User: The surface to be covered lies on the bacterial phosphocarrier protein HPr, and the binder is a 68-residue minibinder.

Target sequence: MRCVDLRIVNKLGLHARASSKFIQVARQFRCNIEIGVRDGELVDAKGILNLLTLAAGKGTVLTLRVNGEDEEDALEALKSIIADRFGEAE

Starting binder: DEEEMEEKFEKAMKRIKESAEHFTKEEIKEIMADAKRELLKKGLSPDVLRKFLREFRGFFRKIEERLQ

Here is the predicted structure of the unmutated complex.
């Protein structure tokens, strides 16, 4: 199991398109993936309604928890898309 | 519970609405289909589920008209 804190860096934050991109990546992995605002409740990161309700803006620190056979691959992929601003220019 | 889920749903619909101009029709359709599937998995009472599905249909229709 890995648990890390990650900062949202894209201008619009975890809005609908960014959430959809996150889900597309997260669903490629078998491990359990949970996400939440730091110090908040963690929710299933493979559910679009869960992600949309986080309302995480730029600069928000999220806790990402991965647990399973492919947890390291999942963690690296999810860290990468967040660092890449979910593919957004800004 | 159903009250928490209803609140979560309303927030999600608001976020989609606020972001709609950044998406194509197909992207919005996929997001809405995913949300509907998640909602159906939650085991909501028939009345609550019926309310959410009605709101999805109306909301999706308005977004399609806007994005033509």
């Amino acid at each position: 199991m890995r648990c890390v804190d990650l900062r949202i860096v894209n201008k619009l934050g975890l809005h609908a398109r960014a959430s959809s991109k996150f889900i597309q990546v997260a669903r490629q992995f078998r491990c359990n993936i949970e996400i939440g605002v730091r110090d908040g409740e963690l929710v299933d990161a493979k559910g679009i309604l869960n992600l949309l309700t986080l309302a995480a803006g730029k600069g928000t620190v999220l806790t990402l928890r991965v647990n399973g056979e492919d947890e390291e691959d999942a963690l690296e992929a999810l860290k990468s898309i967040i660092a890449d601003r979910f593919g957004e220019a800004e | 519970d159903e009250e928490e889920m209803e609140e979560k749903f309303e927030k999600a619909m608001k976020r989609i609405k606020e972001s709609a101009e950044h998406f194509t029709k197909e992207e919005i359709k996929e997001i809405m289909a995913d949300a509907k599937r998640e909602l159906l998995k939650k085991g909501l009472s028939p009345d609550v589920l019926r309310k959410f599905l009605r709101e999805f249909r109306g909301f999706f229709r308005k977004i399609e008209e806007r994005l033509q």

What is that surface like?

Reply: One helical stretch of HPr presents A16, R17, S20, I23, Q24 and R27. Another presents the hydrophobic I48, L49 and L52 beside the polar N50 and T53. Loops add L14, H15 and G47. All structures and outcomes here are computed, not measured, and may be mistaken.

User: Each step changes the best binder so far, the parent. Is A12->N, in helix 1, predicted to bind HPr more strongly?

Reply: No, it appears to bind more weakly. Neither it nor the starting design has a reliable position on HPr, so contacts cannot explain why.

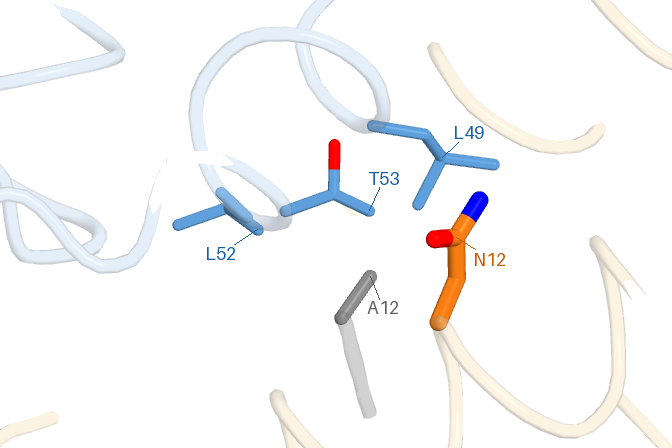
A12->N near HPr L49, L52 and T53, with the old side chain gray, the new one orange and target residues blue. Throughout, dashed lines are the polar contacts of just the one model drawn; some don't hold up in repeat predictions, and the text doesn't count them.

User: Tell me if I16->Y in helix 1, with E38->S in helix 2, compromises binding.

Reply: Yes, predicted binding suffers. The pair adds an aromatic ring and removes a charge, but placement stays uncertain and neither change can be blamed alone.

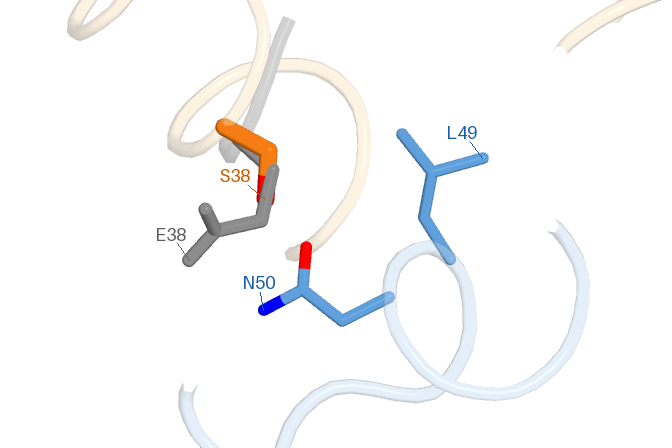
E38->S near HPr L49 and N50, with the old binder laid onto the new pose.

User: I'm tempted to drop A12->V with E27->I, in helices 1 and 2. Would I miss a better binder?

Reply: No, computed binding declines, and the pose remains unresolved. Both larger residues at binder position 12 fare worse, which may mean room is limited, though E27->I confounds this case.

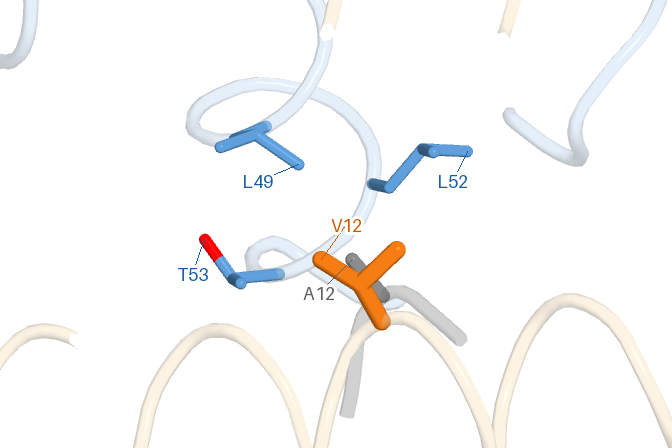
A12->V near HPr L49, L52 and T53.

User: Comment on whether E27->K alone favours or disfavours binding.

Reply: It is predicted to disfavour binding. Both variants lacking binder E27 decline, so its negative charge may be useful, but there is no dependable pose to check.

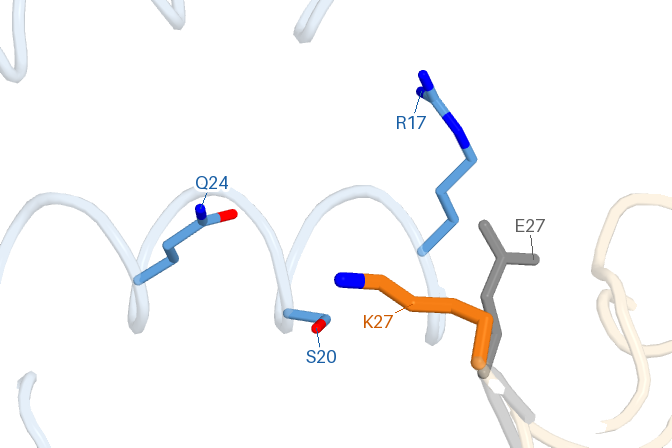
E27->K near HPr R17, S20 and Q24.

User: Is A35->R with L39->I, both in helix 2, expected to increase affinity?

Reply: No, a decrease is expected. With the binder still not reliably docked, I cannot separate the bulky new charge from the altered branching.

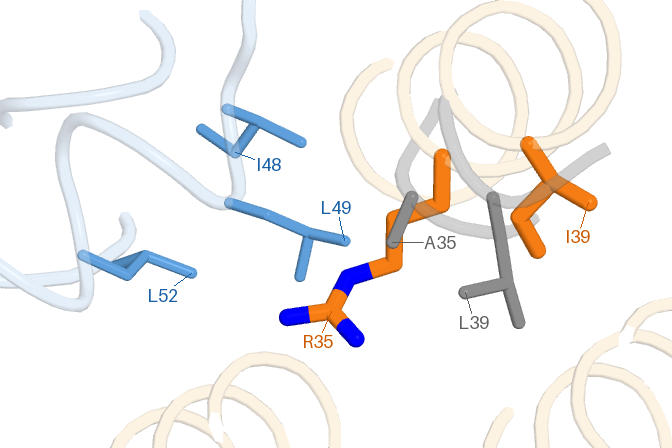
A35->R and L39->I near HPr I48, L49 and L52.

User: Is the variant with S19->T in helix 1 and E38->D in helix 2 predicted to bind more strongly?

Reply: No, it appears comparable. These conservative changes preserve a hydroxyl and an acid, and the placement stays unsettled.

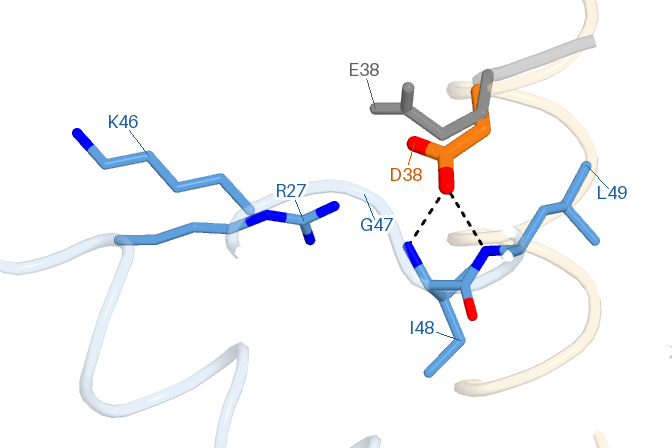
E38->D near HPr R27, G47, I48 and L49.

User: Tell me if R15->M in helix 1, with E30->T in helix 2, compromises binding.

Reply: No, modelled binding is about level. Removing these charges yields no trustworthy pose either, and the starting design remains the parent.

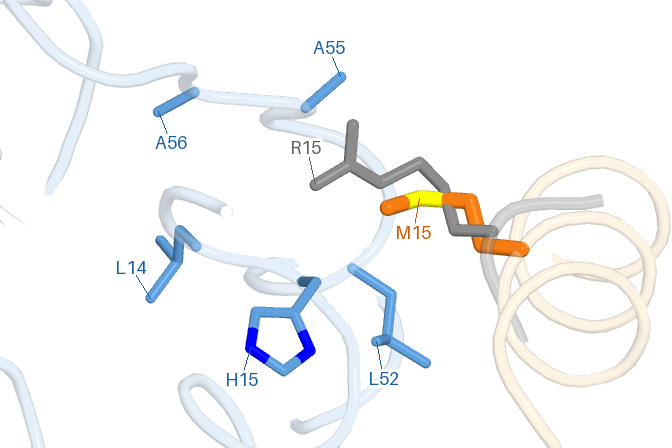
R15->M near HPr L14, H15, L52 and A55.

User: Would skipping S19->E with A35->V mean missing a better binder?

Reply: Yes, it is predicted to bind better and becomes the parent, now with a defined pose. Binder E19 lies against HPr H15 and hydrogen-bonds to the backbone of HPr A16, while binder V35 meets HPr L49. A polar anchor and a hydrophobic contact on separate helices plausibly fix the orientation, though their shares are unknown.

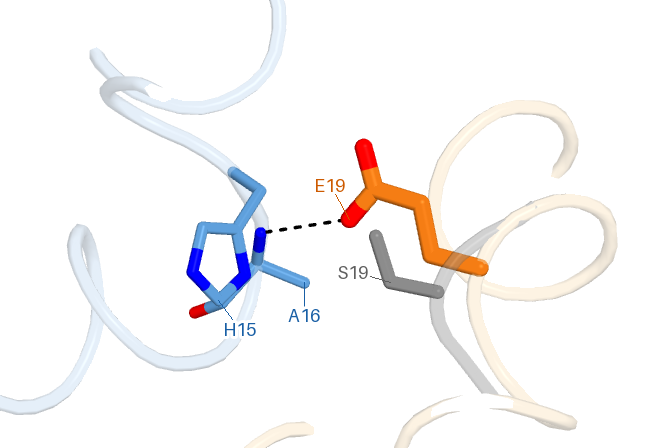
S19->E beside HPr H15 and A16.

User: Binder D34, in helix 2, hydrogen-bonds to HPr S20, forms a salt bridge with R27 and touches I48. Does D34->Q favour or disfavour binding?

Reply: It favours predicted binding and is kept. Q34 gives up the salt bridge but hydrogen-bonds to both the side chain and backbone of HPr S20, resting against S20, I23 and I48. Binder R37 also gains contact with HPr R27. A longer, neutral amide probably suits this partly hydrophobic spot better.

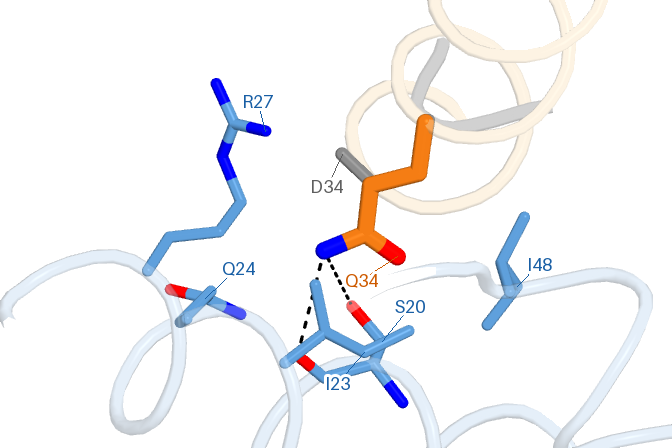
D34->Q among HPr S20, I23, R27 and I48.

User: Binder E30 rests against HPr Q24. Is E30->N expected to increase affinity?

Reply: No, a decrease is expected. The shorter N30 only grazes HPr S20 and Q24, and binder Q34 loses its bond to the S20 backbone. Disturbing that neighbour may be part of the cost.

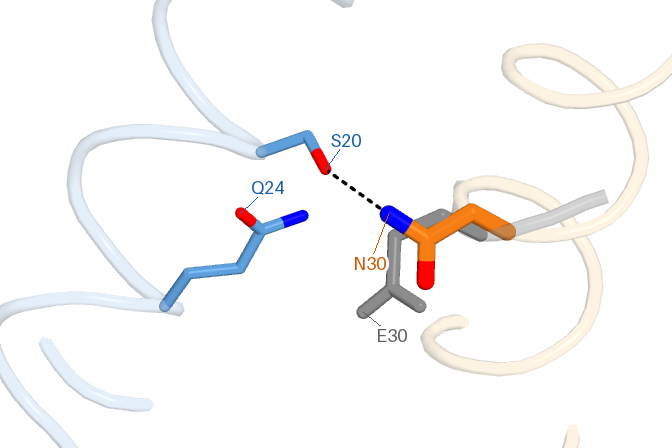
E30->N beside HPr S20 and Q24.

User: Binder E38 contacts HPr G47 and L49 and hydrogen-bonds to the backbone of I48 and L49. Is E38->Q predicted to bind more strongly?

Reply: Yes, it appears stronger and joins the parent. Q38 keeps those contacts and adds a hydrogen bond to HPr N50, while binder F9 replaces M5 against HPr L49. The likely advantage is that an amide can donate hydrogen bonds as well as accept them, with the same reach as glutamate.

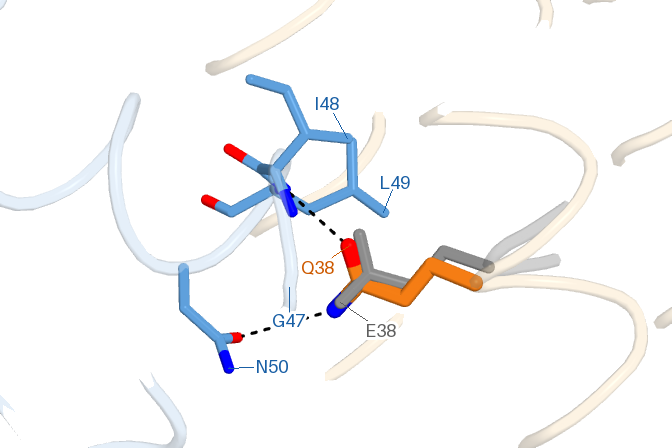
E38->Q beside HPr G47, I48, L49 and N50.

User: Binder I16 sits against HPr L52, and binder V35 against HPr I48 and L49. Tell me if I16->M with V35->Y compromises binding.

Reply: Yes, predicted binding falls sharply, and the defined pose is lost. Tyrosine may be too bulky at position 35, consistent with the earlier arginine variant, but neither is tested alone and I16->M could contribute.

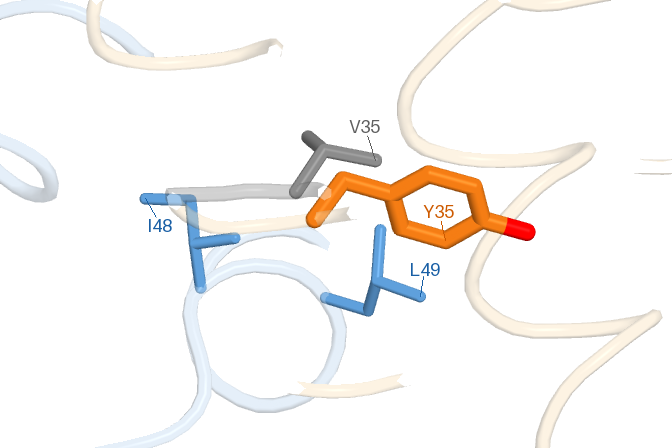
V35->Y near HPr I48 and L49, with the variant laid onto the parent's pose.

User: Binder Q34 bonds to HPr S20 and touches I23 and I48. If I drop Q34->Y, do I miss a better binder?

Reply: No, computed binding is far worse, and the binder can no longer be placed reliably. A rigid ring probably cannot fit this space or reproduce the amide's hydrogen bonds.

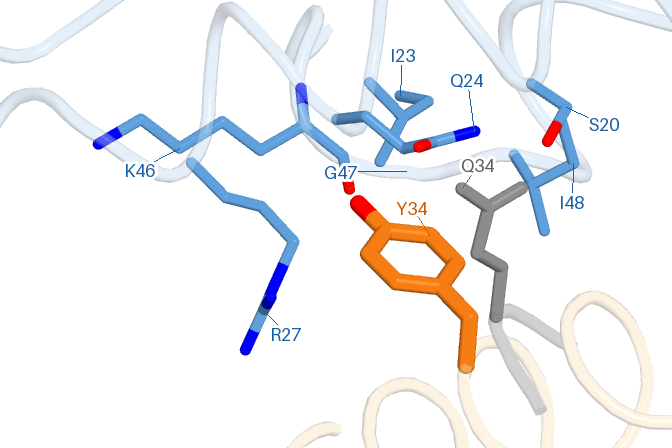
Q34->Y near HPr S20, I23, R27 and I48, with the variant laid onto the parent's pose.

User: Binder F9, in helix 1, leans on HPr L49. Comment on whether F9->Y favours or disfavours binding.

Reply: It is predicted to do neither, so F9 stays. Y9 only brushes HPr L49, suggesting that this contact matters little.

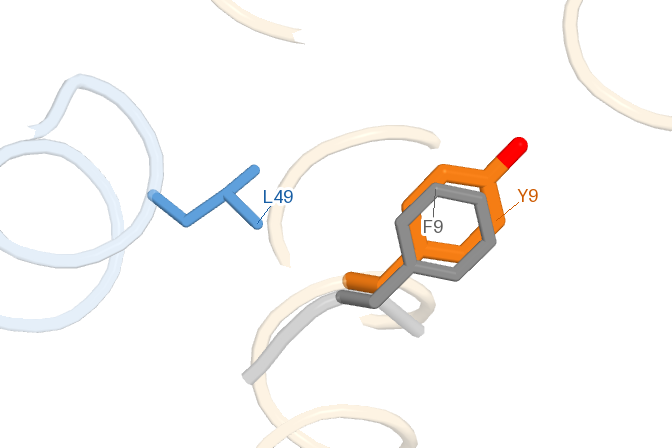
F9->Y beside HPr L49.

User: Binder E30 touches HPr Q24, while binder L39 scarcely reaches HPr L49. Is E30->F with L39->M expected to increase affinity?

Reply: No, affinity is expected to fall. F30 covers HPr S20, I23 and Q24, and M39 meets HPr L49, but binder F9 and A12 leave that leucine. Binder Q34 also loses its bond to the HPr S20 backbone, as with E30->N. That loss may outweigh the added packing, though the two changes are not separated.

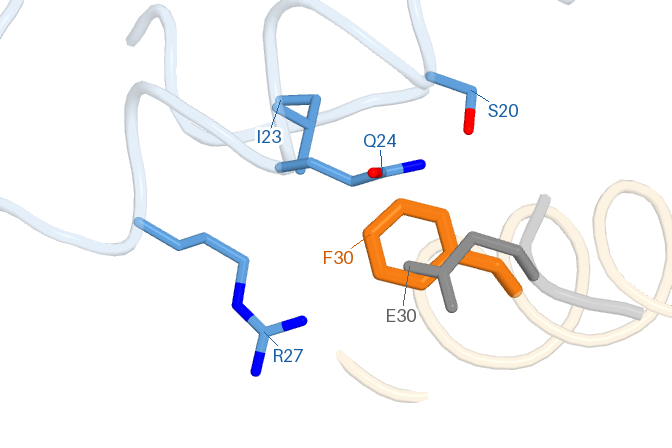
E30->F near HPr S20, I23, Q24 and R27.

User: Binder R15 hydrogen-bonds to the HPr L52 backbone and touches A55. Binder F23, in the loop, lies against HPr A16 and R17. Is R15->Q with F23->M predicted to bind more strongly?

Reply: Yes, it appears stronger, and both changes carry forward. Q15 only skims HPr L14, H15, A16 and L52, and M23 retains contact with HPr R17. Binder F9 and A12 lose contact with HPr L49. These thinner contacts do not explain the gain.

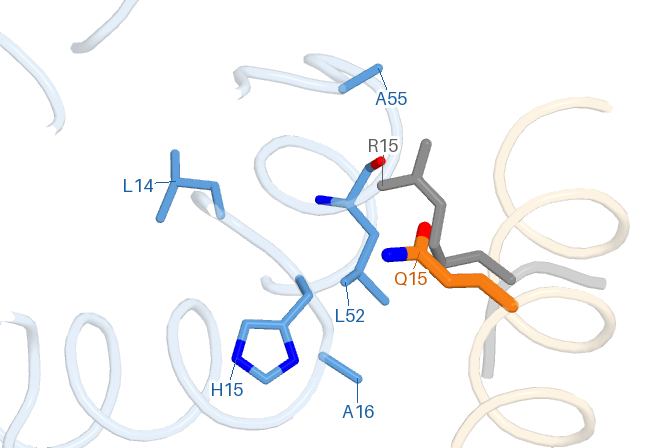
R15->Q near HPr L14, H15, A16, L52 and A55.

User: Binder K8, in helix 1, hydrogen-bonds to HPr N50 and touches T53. Tell me if K8->H compromises binding.

Reply: No, modelled binding is intact, though no better, so K8 stays. H8 still touches HPr T53 without bonding to N50, so that bond seems dispensable.

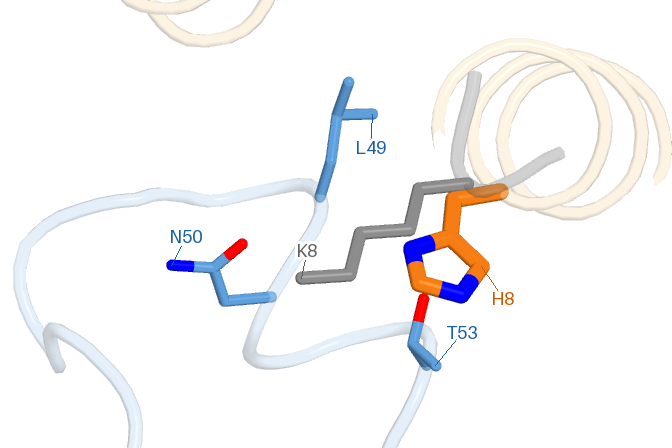
K8->H near HPr L49, N50 and T53.

User: Binder E21, in the loop, has no lasting contact with HPr. Would dropping E21->K mean missing a better binder?

Reply: No, it is predicted to bind about the same, and the parent stands. K21 also finds no steady partner, probably explaining why reversing the charge does so little.

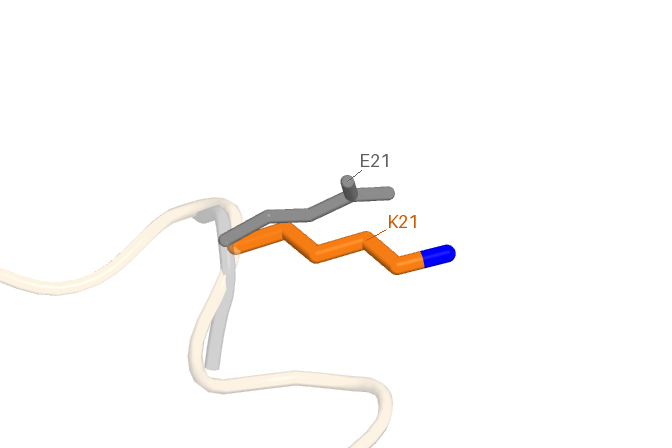
E21->K, with no HPr residue close enough to be drawn.

User: Binder I31, in helix 2, rests on HPr A16 and S20. Does I31->V favour or disfavour binding?

Reply: Neither, by prediction, so I31 stays. The smaller valine touches HPr A16, S20 and I48 only lightly, suggesting that this position tolerates looser packing.

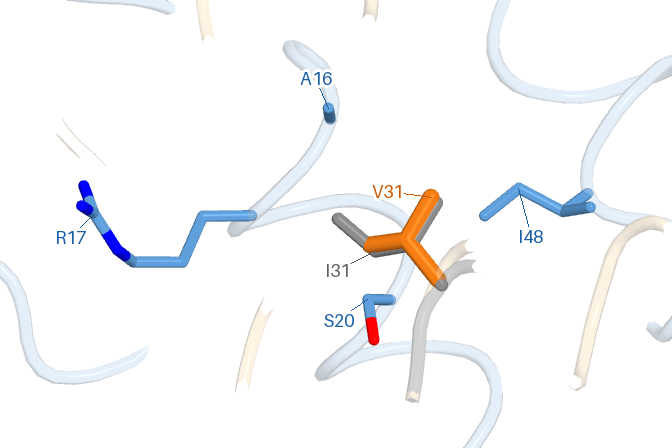
I31->V near HPr A16, R17, S20 and I48.

User: Which design is best overall?

Reply: It carries R15->Q, S19->E, F23->M, D34->Q, A35->V and E38->Q. Its predicted binding is far better than that of the starting design, and its interface is modelled with confidence.

Final sequence: DEEEMEEKFEKAMKQIKEEAEHMTKEEIKEIMAQVKRQLLKKGLSPDVLRKFLREFRGFFRKIEERLQ

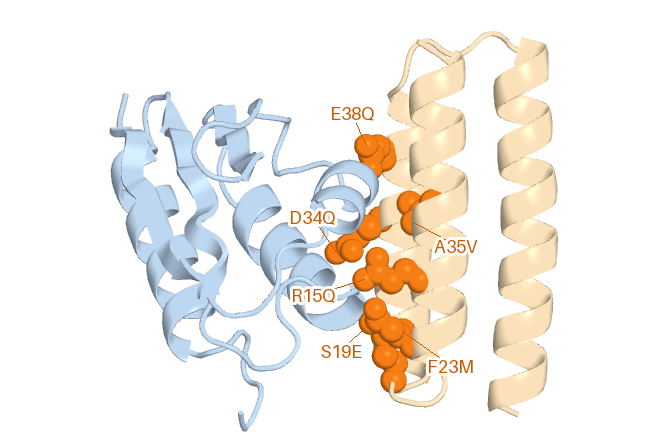
The final complex, with HPr pale blue, the binder pale orange and side chains that differ from the start as orange spheres.

User: What does this target want from a binder?

Reply: The predictions most clearly favour glutamine at binder positions 34 and 38, each supported by a single change. The former bonds to HPr S20, and the latter to HPr N50 and the backbone of I48 and L49. They also favour binder E19, against HPr H15 and A16, together with the compact V35 on HPr I48 and L49. Binder Q15 and M23 are likewise favoured only as a pair.

Around these, binder A12 and I16 give HPr L52 hydrophobic cover, binder E27 forms a salt bridge with HPr R17, and binder E30 lies against HPr Q24. Binder positions 8, 9, 21 and 31 tolerate the changes tried.

The predictions argue against tyrosine at binder position 34, lysine at 27 and asparagine at 12 or 30. Less certainly, they disfavour bulky residues at 35 and extra packing that costs Q34 its hydrogen bond to the HPr backbone.